How does a binder grip a site where an exposed patch of aromatic and aliphatic side chains is bordered by acidic ones? That is the problem posed by the strands and neighboring helix of this target, a HicB-like antitoxin domain-containing protein from Synergistales. The binder is a nanobody. Every structure and outcome here is computed, and none is measured.

Target: MKRGKDVRVYPALLSEEGTYVNVRFPDLPGCVTFGEGYADAIVSARDALGGHLLCLEEDRDPLPVPTPVGKLRPEEGEVTVLIDVRLDTLRKEESQKSVSKNVTIPRWLNELALEAHVNFSSTLQEALRERLGV

Starting nanobody: EVQLVESGGGLVQPGGSLTLSCAASGFSVSSHIMAWYRQAPGKKRELVAGISVFGHILYADSVKGRFTISRDNAKNSVYLQMNSLRAEDTAVYYCAATGPSVESGSGFFEYWGQGTLVTVSS

Structure prediction before any mutation:
């Protein structure tokens, strides 16, 4: 497996409804979105694709094999657009998100930490990194 | 059984505010595209606002800056906050959701509520 770029490409089917463009991914049930015009719809489709693939990976589900464009059966009024995402970039961005944790510490320790102007978040992260060897 | 039940419609003066609610049952609002449509007498039904599964939001140009769509997954509900209401906002407002037909491309919004009337007049 090559390190670095992990580009995934899936066909999307776009269809107009008034001033809006609806998007579905035939290989990814539940991966649907929309946009105002084609430009917005393509941006929205890339976001939806990236999020859906990350969810599949988080759930340890296999990523489906994209259907070749020539084998698609678009409905009347649907146009095919190939949407790409960089999973390596998306994984990095997702791993860097902060989460909140509720913790309880003894009152005497809390009072000392506050008096010393301790940053609880950074202190916790530093301790976890040391414990985990990262 | 899938159901969408709108509430919160009523009579309001121009410049006023109103919050519409859509309670969903039979599916999770977190896994479907949800939208508000409206239909004034003698007019075609039009999209007012929509929210995708991953949080992409659309508004009709006529309501941008005045209306806000939101989703509450815990209550399985979608809301439309309507501010700075105008006479032209008078319509029956419908909640809509994507259904199984979206996967085959044979339809997009398949589930619809019965509608709630909003009247804006002095």
């Amino acid at each position: 497996m090559k390190r670095g770029k992990d580009v995934r490409v899936y066909p999307a089917l776009l269809s107009e409804e008034g001033t809006y463009v609806n998007v579905r991914f035939p290989d990814l049930p539940g991966c649907v979105t929309f946009g105002e015009g084609y430009a917005d719809a393509i941006v929205s489709a890339r976001d939806a694709l990236g999020g859906h693939l990350l969810c599949l990976e988080e759930d340890r589900d296999p990523l489906p094999v994209p259907t070749p464009v020539g084998k698609l059966r678009p409905e009347e009024g649907e146009v095919t657009v190939l949407i790409d995402v960089r999973l390596d970039t998306l994984r990095k961005e997702e791993s860097q998100k902060s989460v909140s944790k509720n913790v309880t510490i003894p009152r005497w320790l809390n009072e000392l930490a506050l008096e010393a102007h301790v940053n609880f978040s950074s202190t916790l992260q530093e301790a976890l990194r040391e414990r985990l060897g990262v | 059984e899938v159901q969408l039940v709108e509430s919160g419609g009523g009579l309001v003066q121009p410049g006023g505010s109103l919050t519409l609610s859509c309670a969903a049952s039979g599916f999770s609002v977190s896994s479907h595209i949800m939208a508000w449509y409206r239909q004034a007498p003698g007019k075609k039904r039009e999209l007012v606002a929509g929210i995708s599964v991953f949080g992409h939001i659309l508004y009709a140009d006529s309501v941008k800056g005045r209306f806000t769509i939101s989703r509450d997954n815990a209550k399985n509900s979608v809301y439309l906050q309507m501010n700075s209401l105008r006479a032209e906002d008078t319509a029956v407002y419908y909640c809509a959701a994507t259904g199984p037909s979206v996967e085959s491309g044979s339809g997009f919004f398949e589930y619809w509520g019965q509608g709630t009337l909003v009247t804006v007049s002095s």

Numbering runs sequentially along each chain, without an antibody scheme. All mutations are in the binder, and each candidate is compared with the baseline, the best design so far.

## Position 56

What does H56L do in CDR2?

Prediction: Computed binding goes down sharply. His56 lies against the target's Phe34 and Ser44 and hydrogen-bonds to its Asp40, whereas the leucine candidate has no reliable placement. Leucine's side chain cannot form that bond, which may explain the loss.

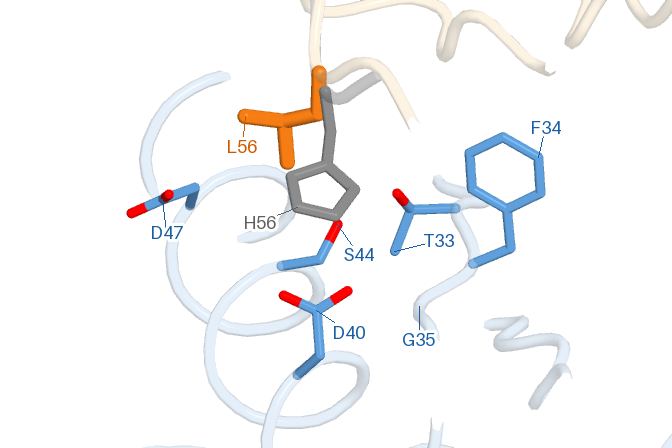
H56L laid onto the baseline pose, with the old side chain gray, the new one orange, and target residues including Phe34, Asp40 and Ser44 blue. Here and below, any dashes link polar atoms that lie close in one sampled model; the text follows the consensus of the predictions, so the two can differ.

## Lysine at 58

How does L58K, also in CDR2, fare?

Prediction: It is strongly disfavored by the calculation. Leu58 nestles against the target's Tyr20, Phe34, Gly35 and Glu36, but with lysine no convincing complex forms. Burying a charge probably costs more than the nearby acids repay.

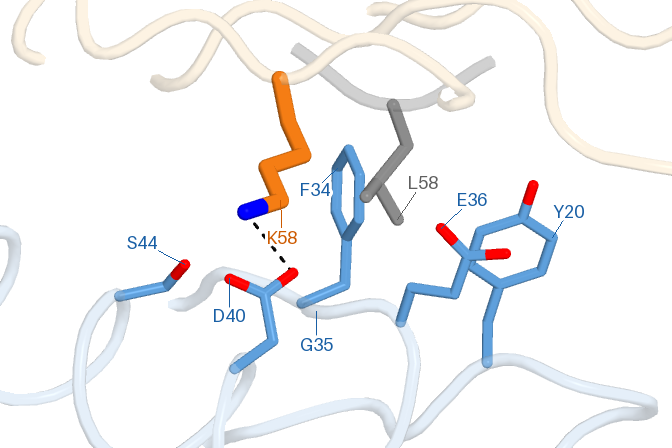
L58K beside target Tyr20, Phe34 and Glu36.

## Position 52

What happens when S52A removes a CDR2 hydroxyl?

Prediction: Predicted affinity is higher, and S52A joins the baseline. Serine only grazes the target's Thr33 and Phe34, while alanine settles against Phe34. A nonpolar methyl likely suits that ring better.

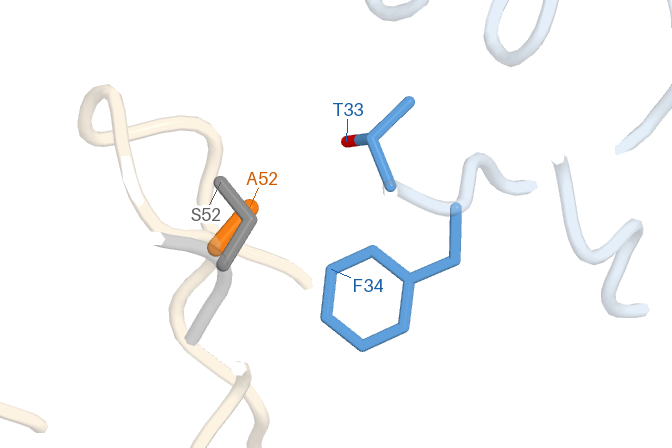
S52A with target Thr33 and Phe34.

## Position 59

Does Y59M in CDR2 make a difference?

Prediction: Computed binding is about level, so the baseline keeps tyrosine. Tyr59 only brushes the target's Tyr20, and methionine finds no lasting partner. Binder Phe109 gains contact with target Phe34, without evident benefit.

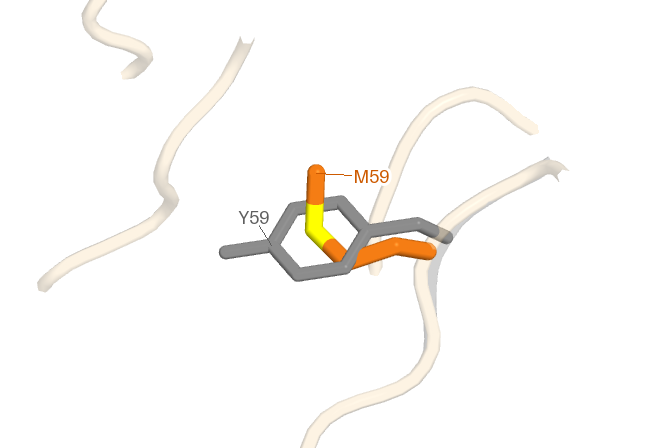
Y59M, with no target residue near enough to draw.

## Position 33

What follows from I33W in CDR1?

Prediction: The mutation is predicted to destabilize the complex severely. Ile33 rests on the target strand at Val32, Thr33 and Phe34; with tryptophan, the binder's position becomes uncertain. The indole may be too bulky for this space.

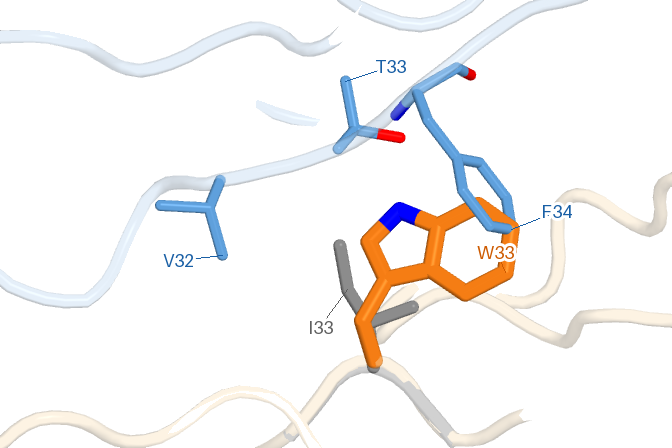
I33W on the baseline pose, facing target Val32, Thr33 and Phe34.

## Position 50

What if G50F adds a ring to CDR2?

Prediction: The candidate is inferior by the score. Gly50 hardly reaches the target's Phe34, and phenylalanine does press against it, but the binder sits differently. Making room for the ring may compromise the overall fit.

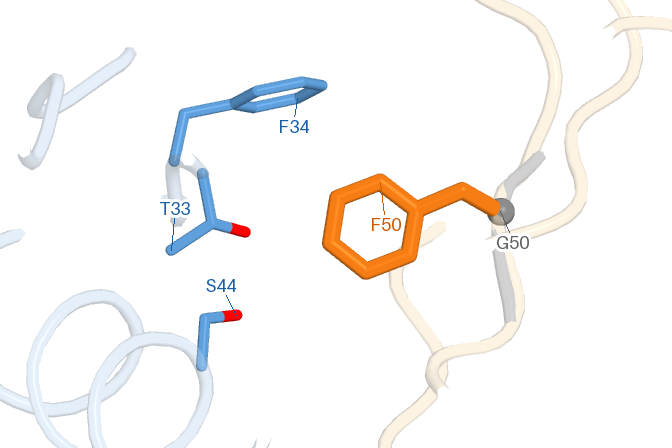
G50F near target Thr33, Phe34 and Ser44, with the old binder laid onto the new pose.

## Position 54

How does the complex respond to F54L in CDR2?

Prediction: Predicted affinity is far lower. Phe54 covers Ala48, Gly51, His52 and Cys55 on the target helix, and the leucine version yields no dependable arrangement. A broad, flat ring probably fits over those small alanine and glycine residues as a branched chain cannot.

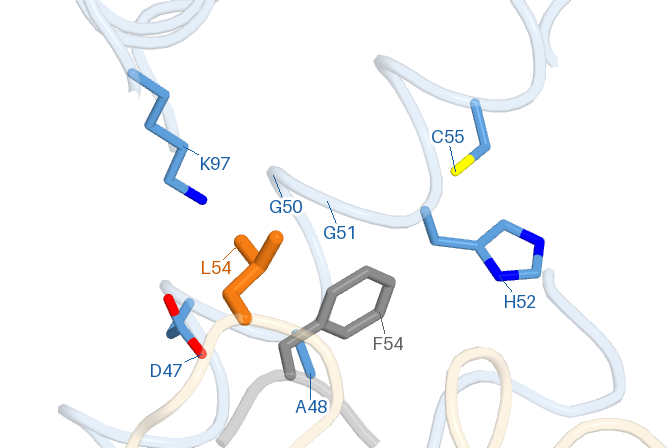
F54L with target Ala48, Gly51, His52 and Cys55.

## Positions 58 and 103

What comes of pairing L58I in CDR2 with E103T in CDR3?

Prediction: Computed binding goes down, and the pair is set aside. Ile58 keeps the target's Tyr20, Phe34 and Gly35 but loses Glu36. Thr103, like glutamate, touches target Pro29 and hydrogen-bonds with Arg24 and Gly30. This candidate alone cannot show which mutation is responsible.

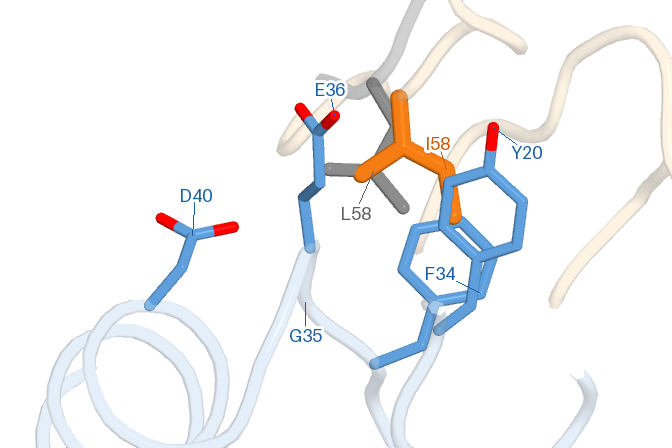
L58I among target Tyr20, Phe34, Gly35 and Glu36.

## Aspartate at 58

What is the effect of L58D?

Prediction: The calculation heavily disfavors it. Leucine's contacts around the target's Tyr20 and Phe34 give way to a poorly defined complex. Aspartate offers less nonpolar surface and may be repelled by target Glu36 and Asp40.

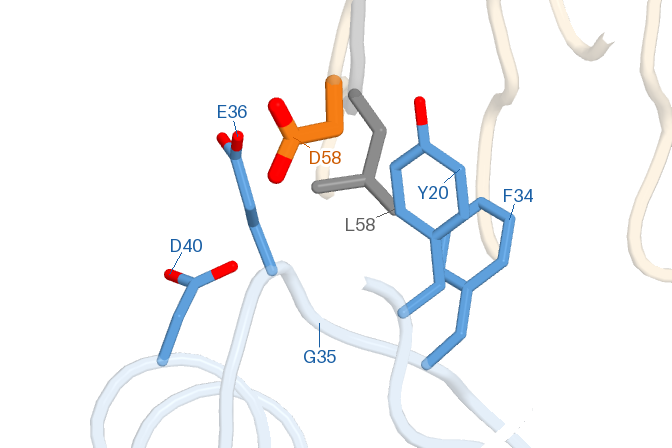
L58D on the baseline pose, near target Phe34, Glu36 and Asp40.

## Tryptophan at 58

How does the aromatic mutation L58W compare?

Prediction: It is far inferior by the score. Leucine fits against the target's Tyr20 and Phe34, but the tryptophan candidate cannot be placed with confidence. Both residues are hydrophobic, so size or shape is the likely obstacle.

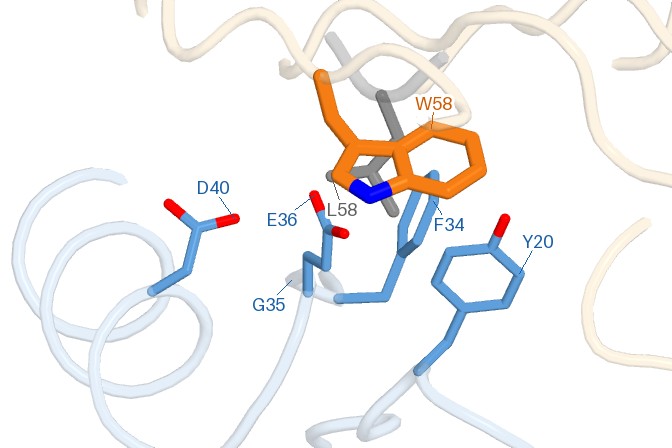
L58W next to target Tyr20, Phe34 and Gly35.

## Isoleucine at 58

What does L58I do by itself?

Prediction: Computed binding goes up, making this the baseline. Isoleucine retains the target's Tyr20, Phe34 and Gly35 and gives up Glu36, so the contacts do not explain the gain. The result points to E103T as the liability in the earlier pair.

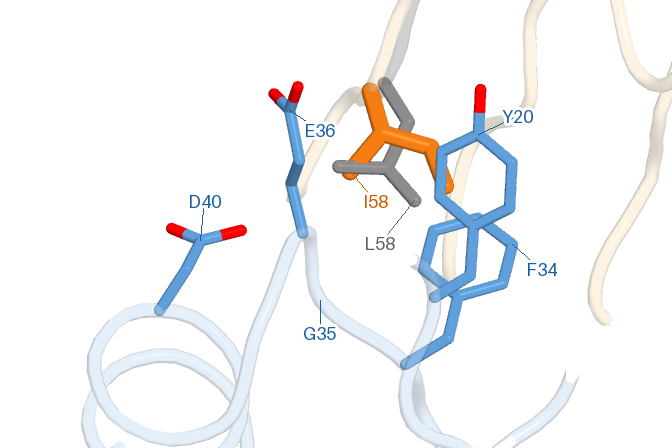
L58I with target Tyr20, Phe34, Gly35 and Glu36.

## Position 101

Where does S101V in CDR3 lead?

Prediction: Predicted affinity is much lower. Neither residue touches the target consistently, yet binder Glu103 loses its contacts with target Arg24, Pro29 and Gly30, while binder Ser104 gains a hydrogen bond to target Glu75. Branched valine may act indirectly by reshaping the loop.

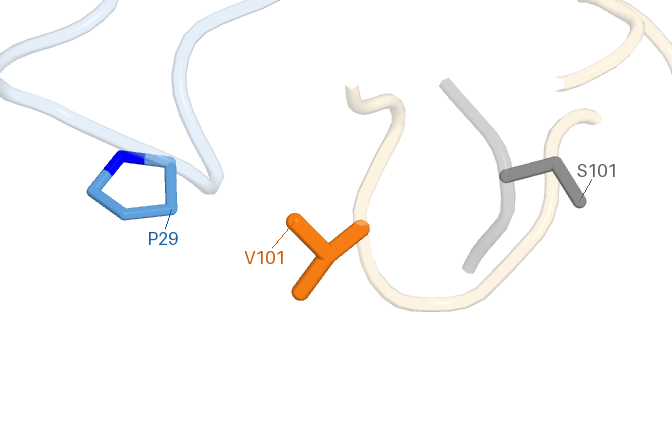
S101V near target Pro29, with the old binder laid onto the new pose.

## Positions 33 and 109

How do I33L in CDR1 and F109Y in CDR3 perform together?

Prediction: They are predicted to stabilize the complex, and both are carried forward. Leu33 keeps isoleucine's partners on the target strand, while Tyr109 skims target Glu17 as well as Phe34. Elsewhere, binder Tyr37 gains a hydrogen bond to Glu17 and binder Thr98 meets target Val32, although the binder's Glu103 and Phe108 lose contacts. Neither mutation can be credited separately.

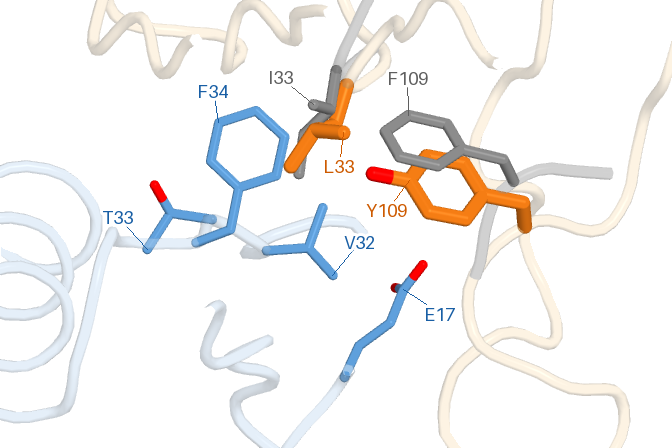
I33L and F109Y with target Glu17, Val32, Thr33 and Phe34.

## Positions 53 and 104

What about V53A in CDR2 with S104K in CDR3?

Prediction: Predicted affinity is essentially unchanged, and the baseline stands. Position 53 has no persistent target contact either way. Ser104 lightly touches the target's Arg24 and Glu75, and lysine only Glu75. Both positions seem peripheral, though binder Phe54 loses target Cys55.

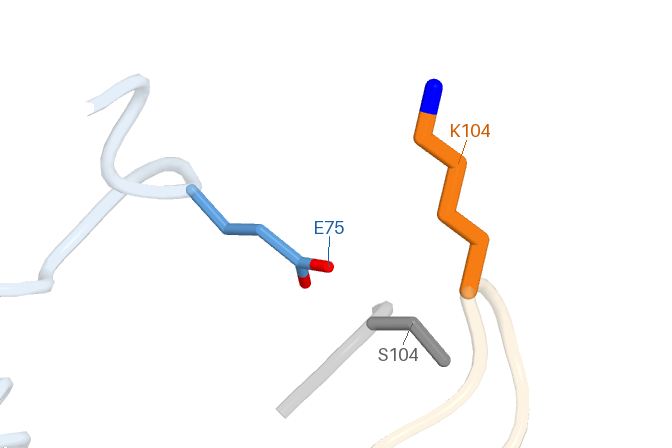
S104K near target Glu75, with the old binder laid onto the new pose.

## Positions 33 and 50

What results from combining L33F in CDR1 and G50F in CDR2?

Prediction: Computed binding goes down steeply. Leu33 lies along the target strand and Gly50 just reaches its Phe34, but with both rings no trustworthy pose emerges. Crowding is plausible, given the earlier I33W and G50F results, although L33F is not tested alone.

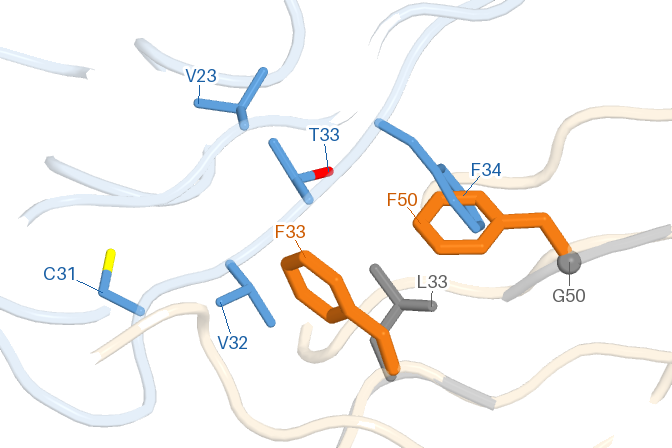
L33F and G50F on the baseline pose, beside target Val32, Thr33 and Phe34.

## Position 105

How does G105P in CDR3 affect the design?

Prediction: It is favored by the calculation and is kept. Glycine scarcely meets the target's Glu75, whereas proline rests against Glu75 and Glu78. Binder Ile58 and Tyr59 gain contacts with target Glu36, and binder Val102 forms a backbone hydrogen bond with target Pro29. Proline may stiffen the loop in a suitable shape.

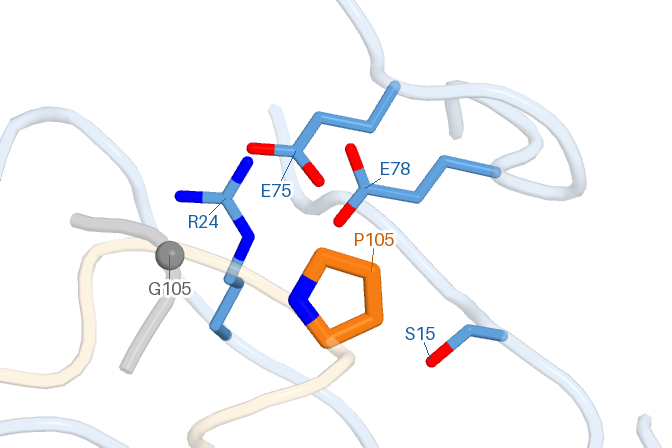
G105P near target Glu75 and Glu78, with the old binder laid onto the new pose.

## What does this target want from a binder?

The best design overall carries I33L, S52A, L58I, G105P and F109Y, and its predicted affinity is far higher than that of the start.

Final nanobody: EVQLVESGGGLVQPGGSLTLSCAASGFSVSSHLMAWYRQAPGKKRELVAGIAVFGHIIYADSVKGRFTISRDNAKNSVYLQMNSLRAEDTAVYYCAATGPSVESPSGFYEYWGQGTLVTVSS

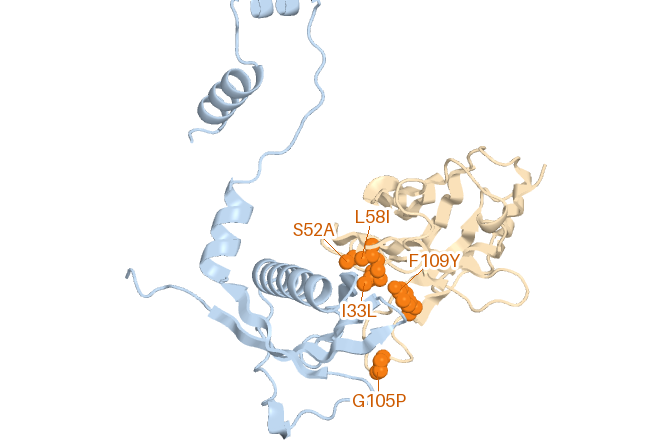
The final complex, with the target pale blue, the binder pale orange, and side chains that differ from the start as orange spheres.

The predictions favor closely fitted nonpolar side chains around the target's Phe34: medium aliphatic residues at binder positions 33 and 58, alanine at 52, and glycine over phenylalanine at 50. Along the target helix, they favor the binder's aromatic Phe54 and its His56, which hydrogen-bonds to target Asp40.

In CDR3, they favor keeping Ser101 and Glu103 and placing proline at 105. The binder's Tyr37 and Lys64 supply modelled polar contacts to target Glu17 and Glu36, though neither is varied here.

The calculations argue against charge at 58, tryptophan at 33 or 58, and leucine at 54 or 56. Even a loop position without target contacts, such as 101, calls for care.